The target is a putative ester cyclase from Sphingomonas.

Target sequence: MNLEITYHAYLDYLNSKDLAQLERFVAENVIHNGQSVGLEGYRKMIADDQSDIPDLRFTAELLIADVSNIAARLRFDCHPKRRFRDIDVNGRRVIFHENVFYRFANGKIQEVWSVMDKAEIEKNVAAV

Starting minibinder sequence: MSKKKKIQRQEVEIFISKKGVVFKTKATSLDLETGEETVKEDVFEIPPDGDLSEEEGEKFANLYVAFQRKIAEHEGYEFLQTVKVYILDDDEQ

A model of the two together, with the target as the first chain:
Amino acid sequence: MNLEITYHAYLDYLNSKDLAQLERFVAENVIHNGQSVGLEGYRKMIADDQSDIPDLRFTAELLIADVSNIAARLRFDCHPKRRFRDIDVNGRRVIFHENVFYRFANGKIQEVWSVMDKAEIEKNVAAV
Amino acid sequence: MSKKKKIQRQEVEIFISKKGVVFKTKATSLDLETGEETVKEDVFEIPPDGDLSEEEGEKFANLYVAFQRKIAEHEGYEFLQTVKVYILDDDEQ
Repeated sequence: MNLEITYHAYLDYLNSKDLAQLERFVAENVIHNGQSVGLEGYRKMIADDQSDIPDLRFTAELLIADVSNIAARLRFDCHPKRRFRDIDVNGRRVIFHENVFYRFANGKIQEVWSVMDKAEIEKNVAAV
Repeated sequence: MSKKKKIQRQEVEIFISKKGVVFKTKATSLDLETGEETVKEDVFEIPPDGDLSEEEGEKFANLYVAFQRKIAEHEGYEFLQTVKVYILDDDEQ
């Protein structure tokens, strides 16, 4: 399995805004940041972000893989409607990054470790 | 070819144990045109579900180290990295 191709297909899927087939890419018992959120919890996390950010688009700025893991730097350029990650954005344009590590098992995302750079969002909001 | 106009020195301490991998990072960035220097310190943890083997921990460490270089180079830094890896047993947590 070529993980880079699989990951790009996953991002394209997320960008389609239809989360009904998330099980194609994400394991039923997926763990996010050490918490067993499961597929439905993971689906809800993404759906909540899509609701908060109507123009949400996942773009992999950087990607590196080994046999079973991916590290990705995701770049977001978007307009959150109101609050996002406890920051009052109120429709202003923000550009920020998320560094995310993935462990794949049986061709699906099994564990995710994600850190979002909230300081970038704060900086964009402060600059008006 | 022109020389990079900014430098980042990164010191990474990586602690590998059954409970996961901890990355303690200090990055010092210098803008050679303005002389501006910034320092950023971070802690990043990969807590596994269950015990982490040393081999799995080393894979995450290698991936993290390579990933940091890709980020710095993408942002236009000349990148200098020092990495220290500590393998912890149960008593050293």

All structures and binding outcomes here are computed predictions, and none has been measured.

## Variant 1: F44L+K70F

Swapping F44L in the binder's third strand together with K70F in its first helix makes predicted affinity fall sharply. In the starting design, the initial baseline, F44 rests against target F101, W113 and V115, while K70 lies against target I64. The variant cannot be placed reliably on the target, so its contacts are unknown, and either swap could be responsible.

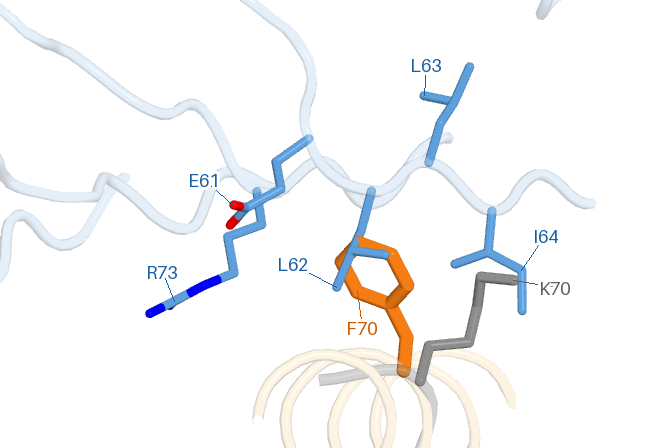
K70F, with the variant laid onto the baseline's pose, showing the old side chain in gray, the new one in orange and target residues, including L62 and I64, in blue. Here and below, any dashes link polar atoms that lie close in one sampled model; the text counts only contacts that most of the models share.

## Variant 2: I46W+L63V

With I46W+L63V, predicted binding is greatly reduced. On the binder's strand, the bulky W46 meets target R103 and E111 instead of W113. On its helix, L63 had nestled among target I64, A65, N69, I70, A71 and F101, whereas the shorter valine reaches only target D66. Backbone hydrogen bonds from binder P47 to target W113 and from binder D49 to target E111 also disappear. The interface seems to shift, though neither swap can be singled out.

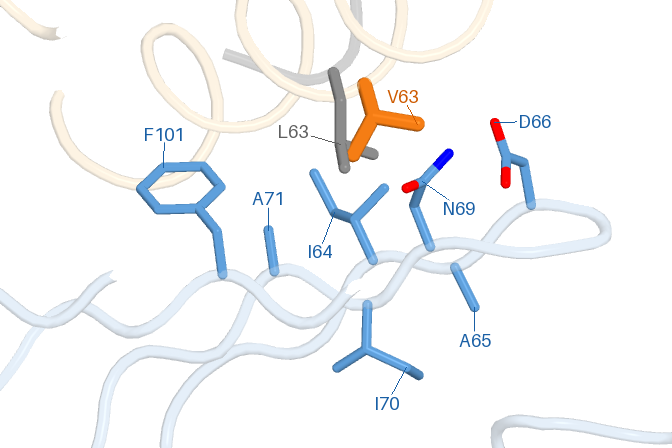
L63V beside target I64, D66, N69, A71 and F101.

## Variant 3: F67L

The helix swap F67L leaves the design less likely to bind, by the model. The phenylalanine spans target I64, A71, A72, R73, N99 and F101, and leucine keeps only I64, A72 and N99. Binder L63 also loses target A65. In this setting, the smaller side chain probably covers the target's strands less fully.

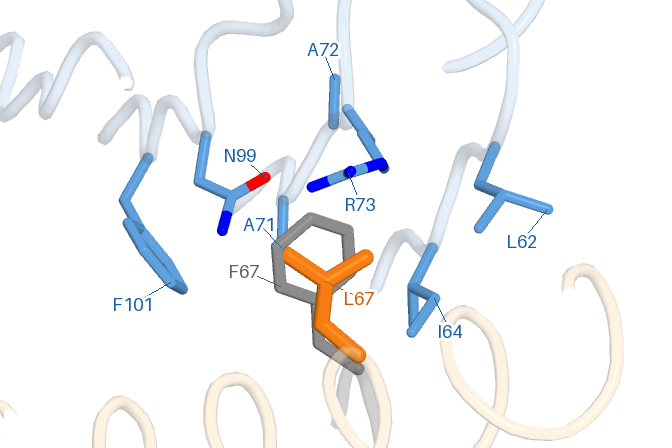
F67L among target I64, A71, A72, R73, N99 and F101.

## Variant 4: L63Y

The predicted effect of L63Y is strongly negative. No dependable bound arrangement emerges, so the tyrosine's contacts cannot be described. The largely nonpolar site that leucine fills around target I64, A71 and F101 may have no room for a rigid ring with a polar hydroxyl.

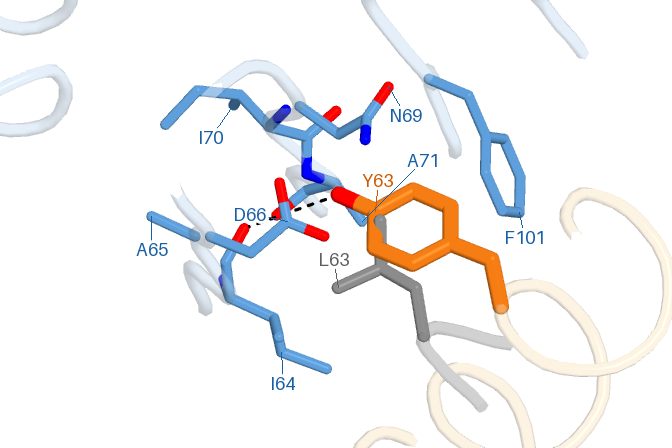
L63Y with target I64, A65, N69, A71 and F101.

## Variant 5: F44T

Predicted affinity falls steeply with the strand swap F44T. Again the model settles on no clear placement. Small, polar threonine presumably cannot replace the broad nonpolar face that phenylalanine offers target F101, W113 and V115. Unlike variant 1, this swap isolates the importance of binder F44.

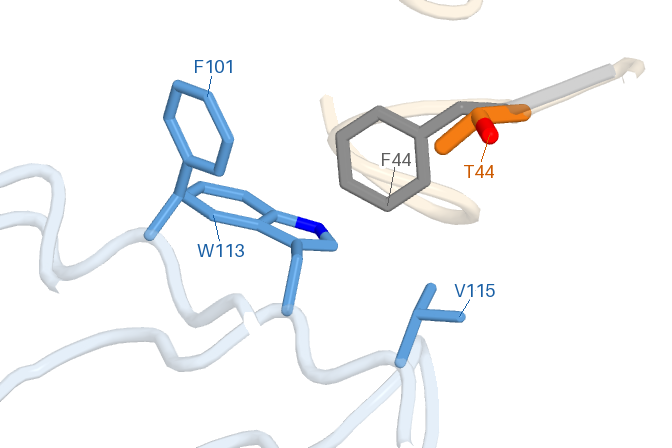
F44T, with the variant overlaid on the baseline's pose, near target F101, W113 and V115.

## Variant 6: N62A

N62A, in the helix, leaves predicted binding essentially unchanged. Neither asparagine nor alanine makes lasting contact with the target, and binder L63 loses target A65 at no evident cost. The starting design remains the baseline.

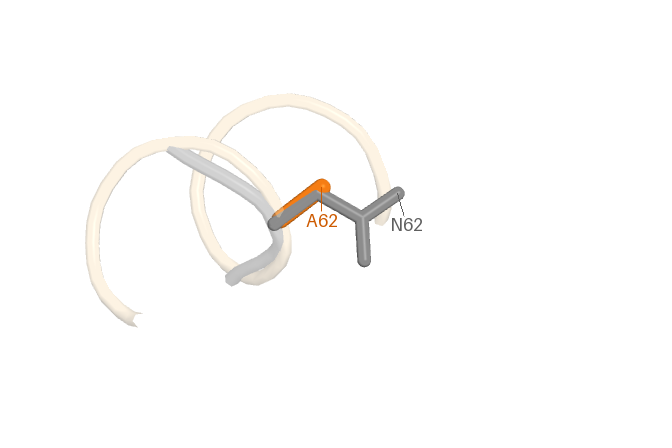
N62A, with no target residue near enough to draw.

## Variant 7: I46M

With the strand swap I46M, predicted affinity rises. Isoleucine touches only target W113, while methionine keeps that contact and reaches target F101 as well. Its longer, unbranched side chain probably adapts better to these aromatic rings. The gain comes despite the loss of a hydrogen bond between binder H74 and target E61, and this variant becomes the baseline.

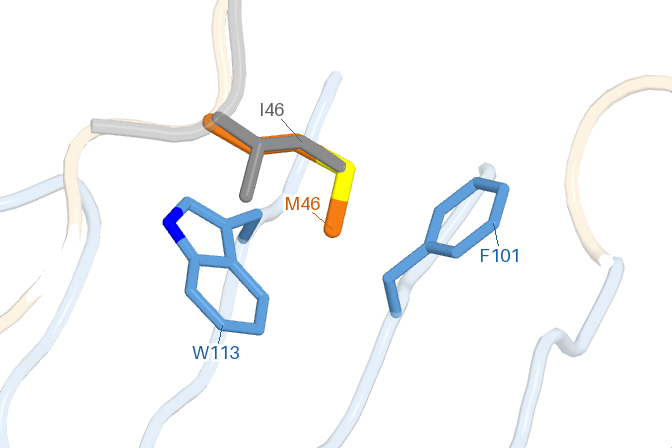
I46M next to target F101 and W113.

## Variant 8: F60L

Adding F60L in the helix improves predicted binding. Both side chains lie against target N69 and W113, so the contacts do not explain the gain, although leucine may fit that space more comfortably. The baseline now carries I46M+F60L.

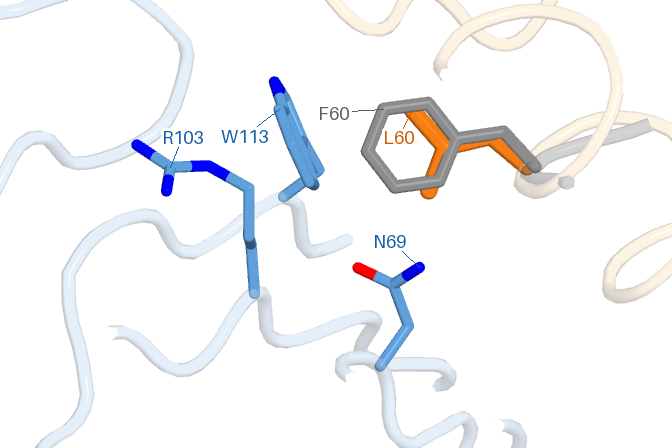
F60L with target N69, R103 and W113.

## Variant 9: I71T

The helix swap I71T has a roughly neutral predicted effect. Isoleucine contacts target L62 and R73, and threonine retains only R73. The nonpolar contact with target L62 thus appears dispensable at this position, but the swap is not kept.

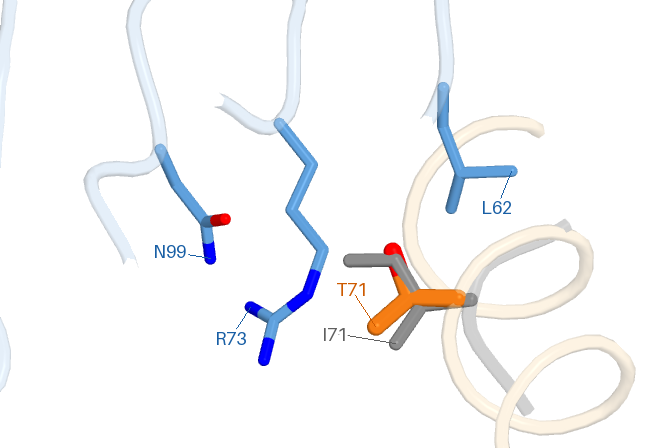
I71T near target L62, R73 and N99.

## Variant 10: D49N

By the model, the loop swap D49N leaves the design about as likely to bind. Asparagine stays against target I31 but lacks the backbone hydrogen bond to target E111. Neither that bond nor the aspartate's negative charge seems essential, and the baseline keeps D49.

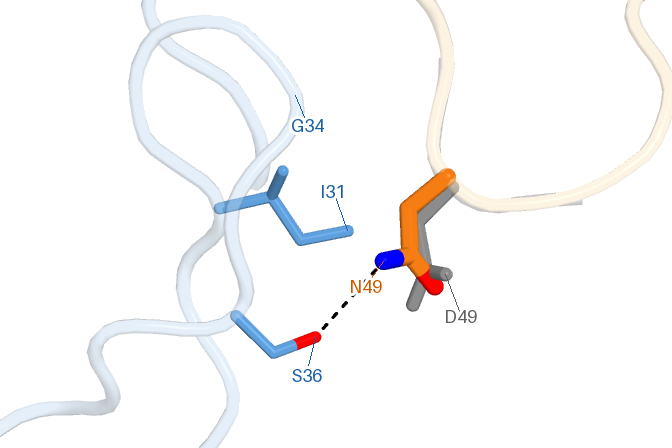
D49N beside target I31, G34 and S36.

## Variant 11: D42E

Predicted affinity holds steady with D42E in the third strand. The swap lengthens an acidic side chain that has no consistent target contact before or after, which probably explains the indifference. It is not carried forward.

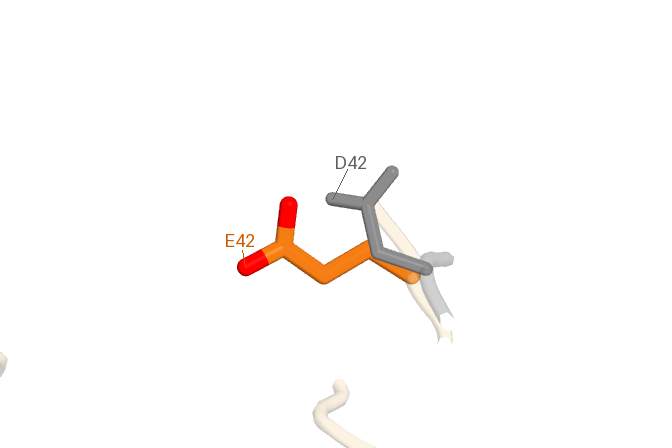
D42E, with no target residue within drawing range.

## Variant 12: E56D

E56D, in the helix, makes little difference to predicted binding. Glutamate only grazes target R103, and the shorter aspartate has no stable partner on the target. Binder L60 also loses target N69 without apparent penalty. The baseline stays as it is.

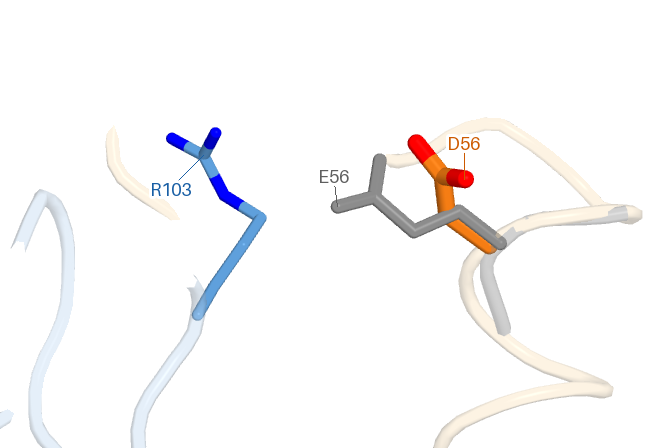
E56D near target R103.

## Variant 13: P47W+F67Y

Combining P47W in the strand with F67Y in the helix makes the design far less likely to bind, by the model. Binder P47 sits against target G34 and forms a backbone hydrogen bond with target W113. Tryptophan loses that bond and merely brushes target G34, E111 and W113, although binder P48 now leans on the last of these.

Binder Y67 keeps the phenylalanine's contacts and adds hydrogen bonds to target N99 and the backbone of target A72 and R73. Extra hydrogen bonds therefore do not guarantee a better prediction. Losing proline's rigidity may unsettle the strand, or burying a hydroxyl may cost more than it returns; the paired swaps leave this open.

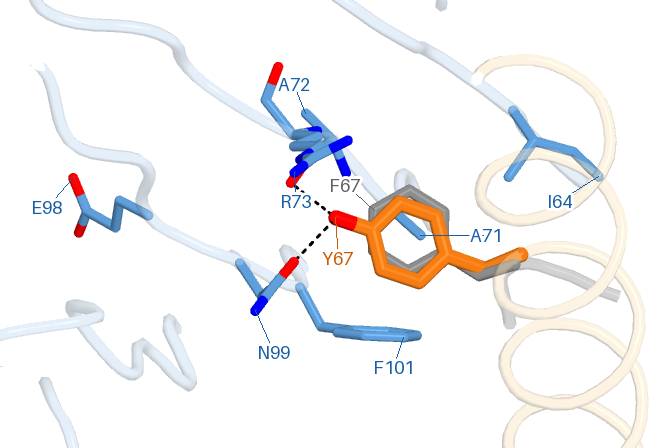
F67Y among target A72, R73, N99 and F101.

## Variant 14: M46R+F67M

M46R+F67M brings a large fall in predicted affinity. Binder R46 forms a salt bridge with target E111 and still touches target W113, but gives up target F101. Binder M67 keeps target I64, A71 and A72 and gains L62, while losing R73, N99 and F101. Binder D49, L60 and L63 shed contacts too. Poorer coverage of target F101 is a plausible cause, but the blame cannot be divided between the swaps.

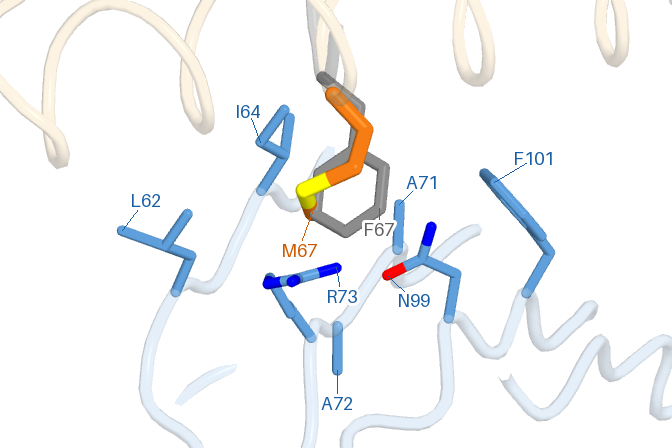
F67M with target L62, I64, A71, A72 and F101.

## Variant 15: A66M

Predicted binding is about the same with the helix swap A66M. Methionine turns a glancing contact with target I64 into a fuller one, and binder K59 gains a hydrogen bond to target S68. These additions bring no clear benefit, so the baseline retains alanine.

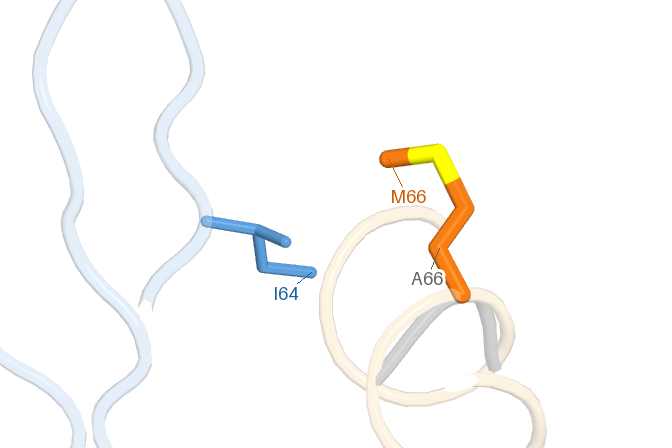
A66M beside target I64.

## Variant 16: P48A+F67L

The loop swap P48A, joined with F67L, has a positive predicted effect. Like proline, binder A48 only skims target E111. Binder L67 gives up target A71 and R73 but holds I64, A72, N99 and, unlike in variant 3, F101. Binder H74 regains its hydrogen bond to target E61, while binder D49 loses target I31 and E111, and binder L63 loses target A65.

These mixed changes do not clearly explain the gain. F67L alone reduced predicted binding in the starting design, but here it accompanies P48A on a baseline carrying I46M+F60L. Alanine may relax the loop, or the earlier swaps may help leucine fit, so neither new swap earns separate credit. Both are kept.

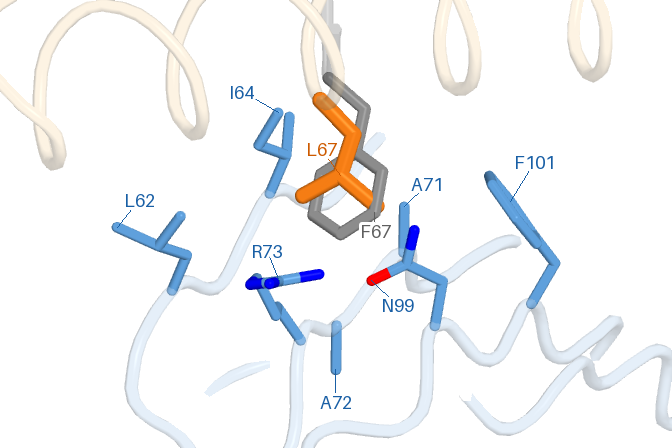
F67L with target I64, A72, N99 and F101.

## The resulting design

The best design carries I46M+P48A+F60L+F67L. Its predicted binding is greatly improved over the start, and its interface is modelled with confidence.

Final sequence: MSKKKKIQRQEVEIFISKKGVVFKTKATSLDLETGEETVKEDVFEMPADGDLSEEEGEKLANLYVALQRKIAEHEGYEFLQTVKVYILDDDEQ

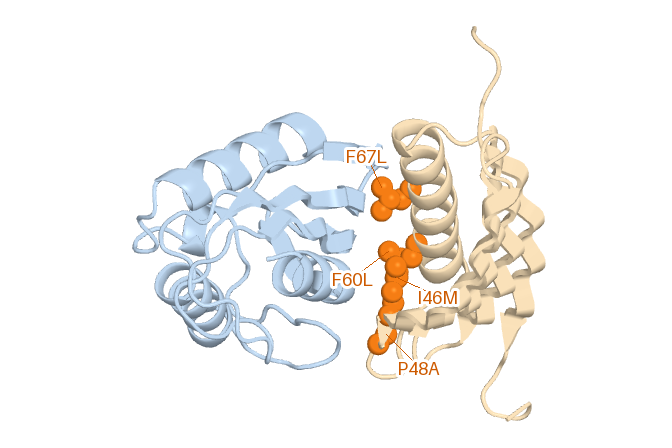
The whole final complex, with the target in pale blue, the binder in pale orange and the side chains changed by I46M+P48A+F60L+F67L as orange spheres.

## What this target wants from a binder

The predictions favor nonpolar coverage of the target's strands, especially around I64, F101 and W113. On the binder's strand, that means aromatic F44 against target F101, W113 and V115, flexible M46 reaching both target rings, and P47 with its backbone hydrogen bond to target W113.

On the binder's helix, they favor leucine at 60 and 63. Position 67 takes a hydrophobic side chain: phenylalanine does better in the starting design, while leucine serves alongside M46, A48 and L60. Binder Y64 touches target F101, binder H74 hydrogen-bonds to target E61, and binder E75 forms a salt bridge with target R73, though no swap tests these roles. The swaps tried at binder positions 42, 49, 56, 62, 66 and 71 matter little.

The predictions argue against small, polar threonine at binder position 44 and bulky tyrosine at 63. They also disfavor F44L+K70F, I46W+L63V, P47W+F67Y and M46R+F67M, each judged only as a pair. In the last two, new hydrogen bonds or a salt bridge are not enough to rescue a design that has lost existing contacts.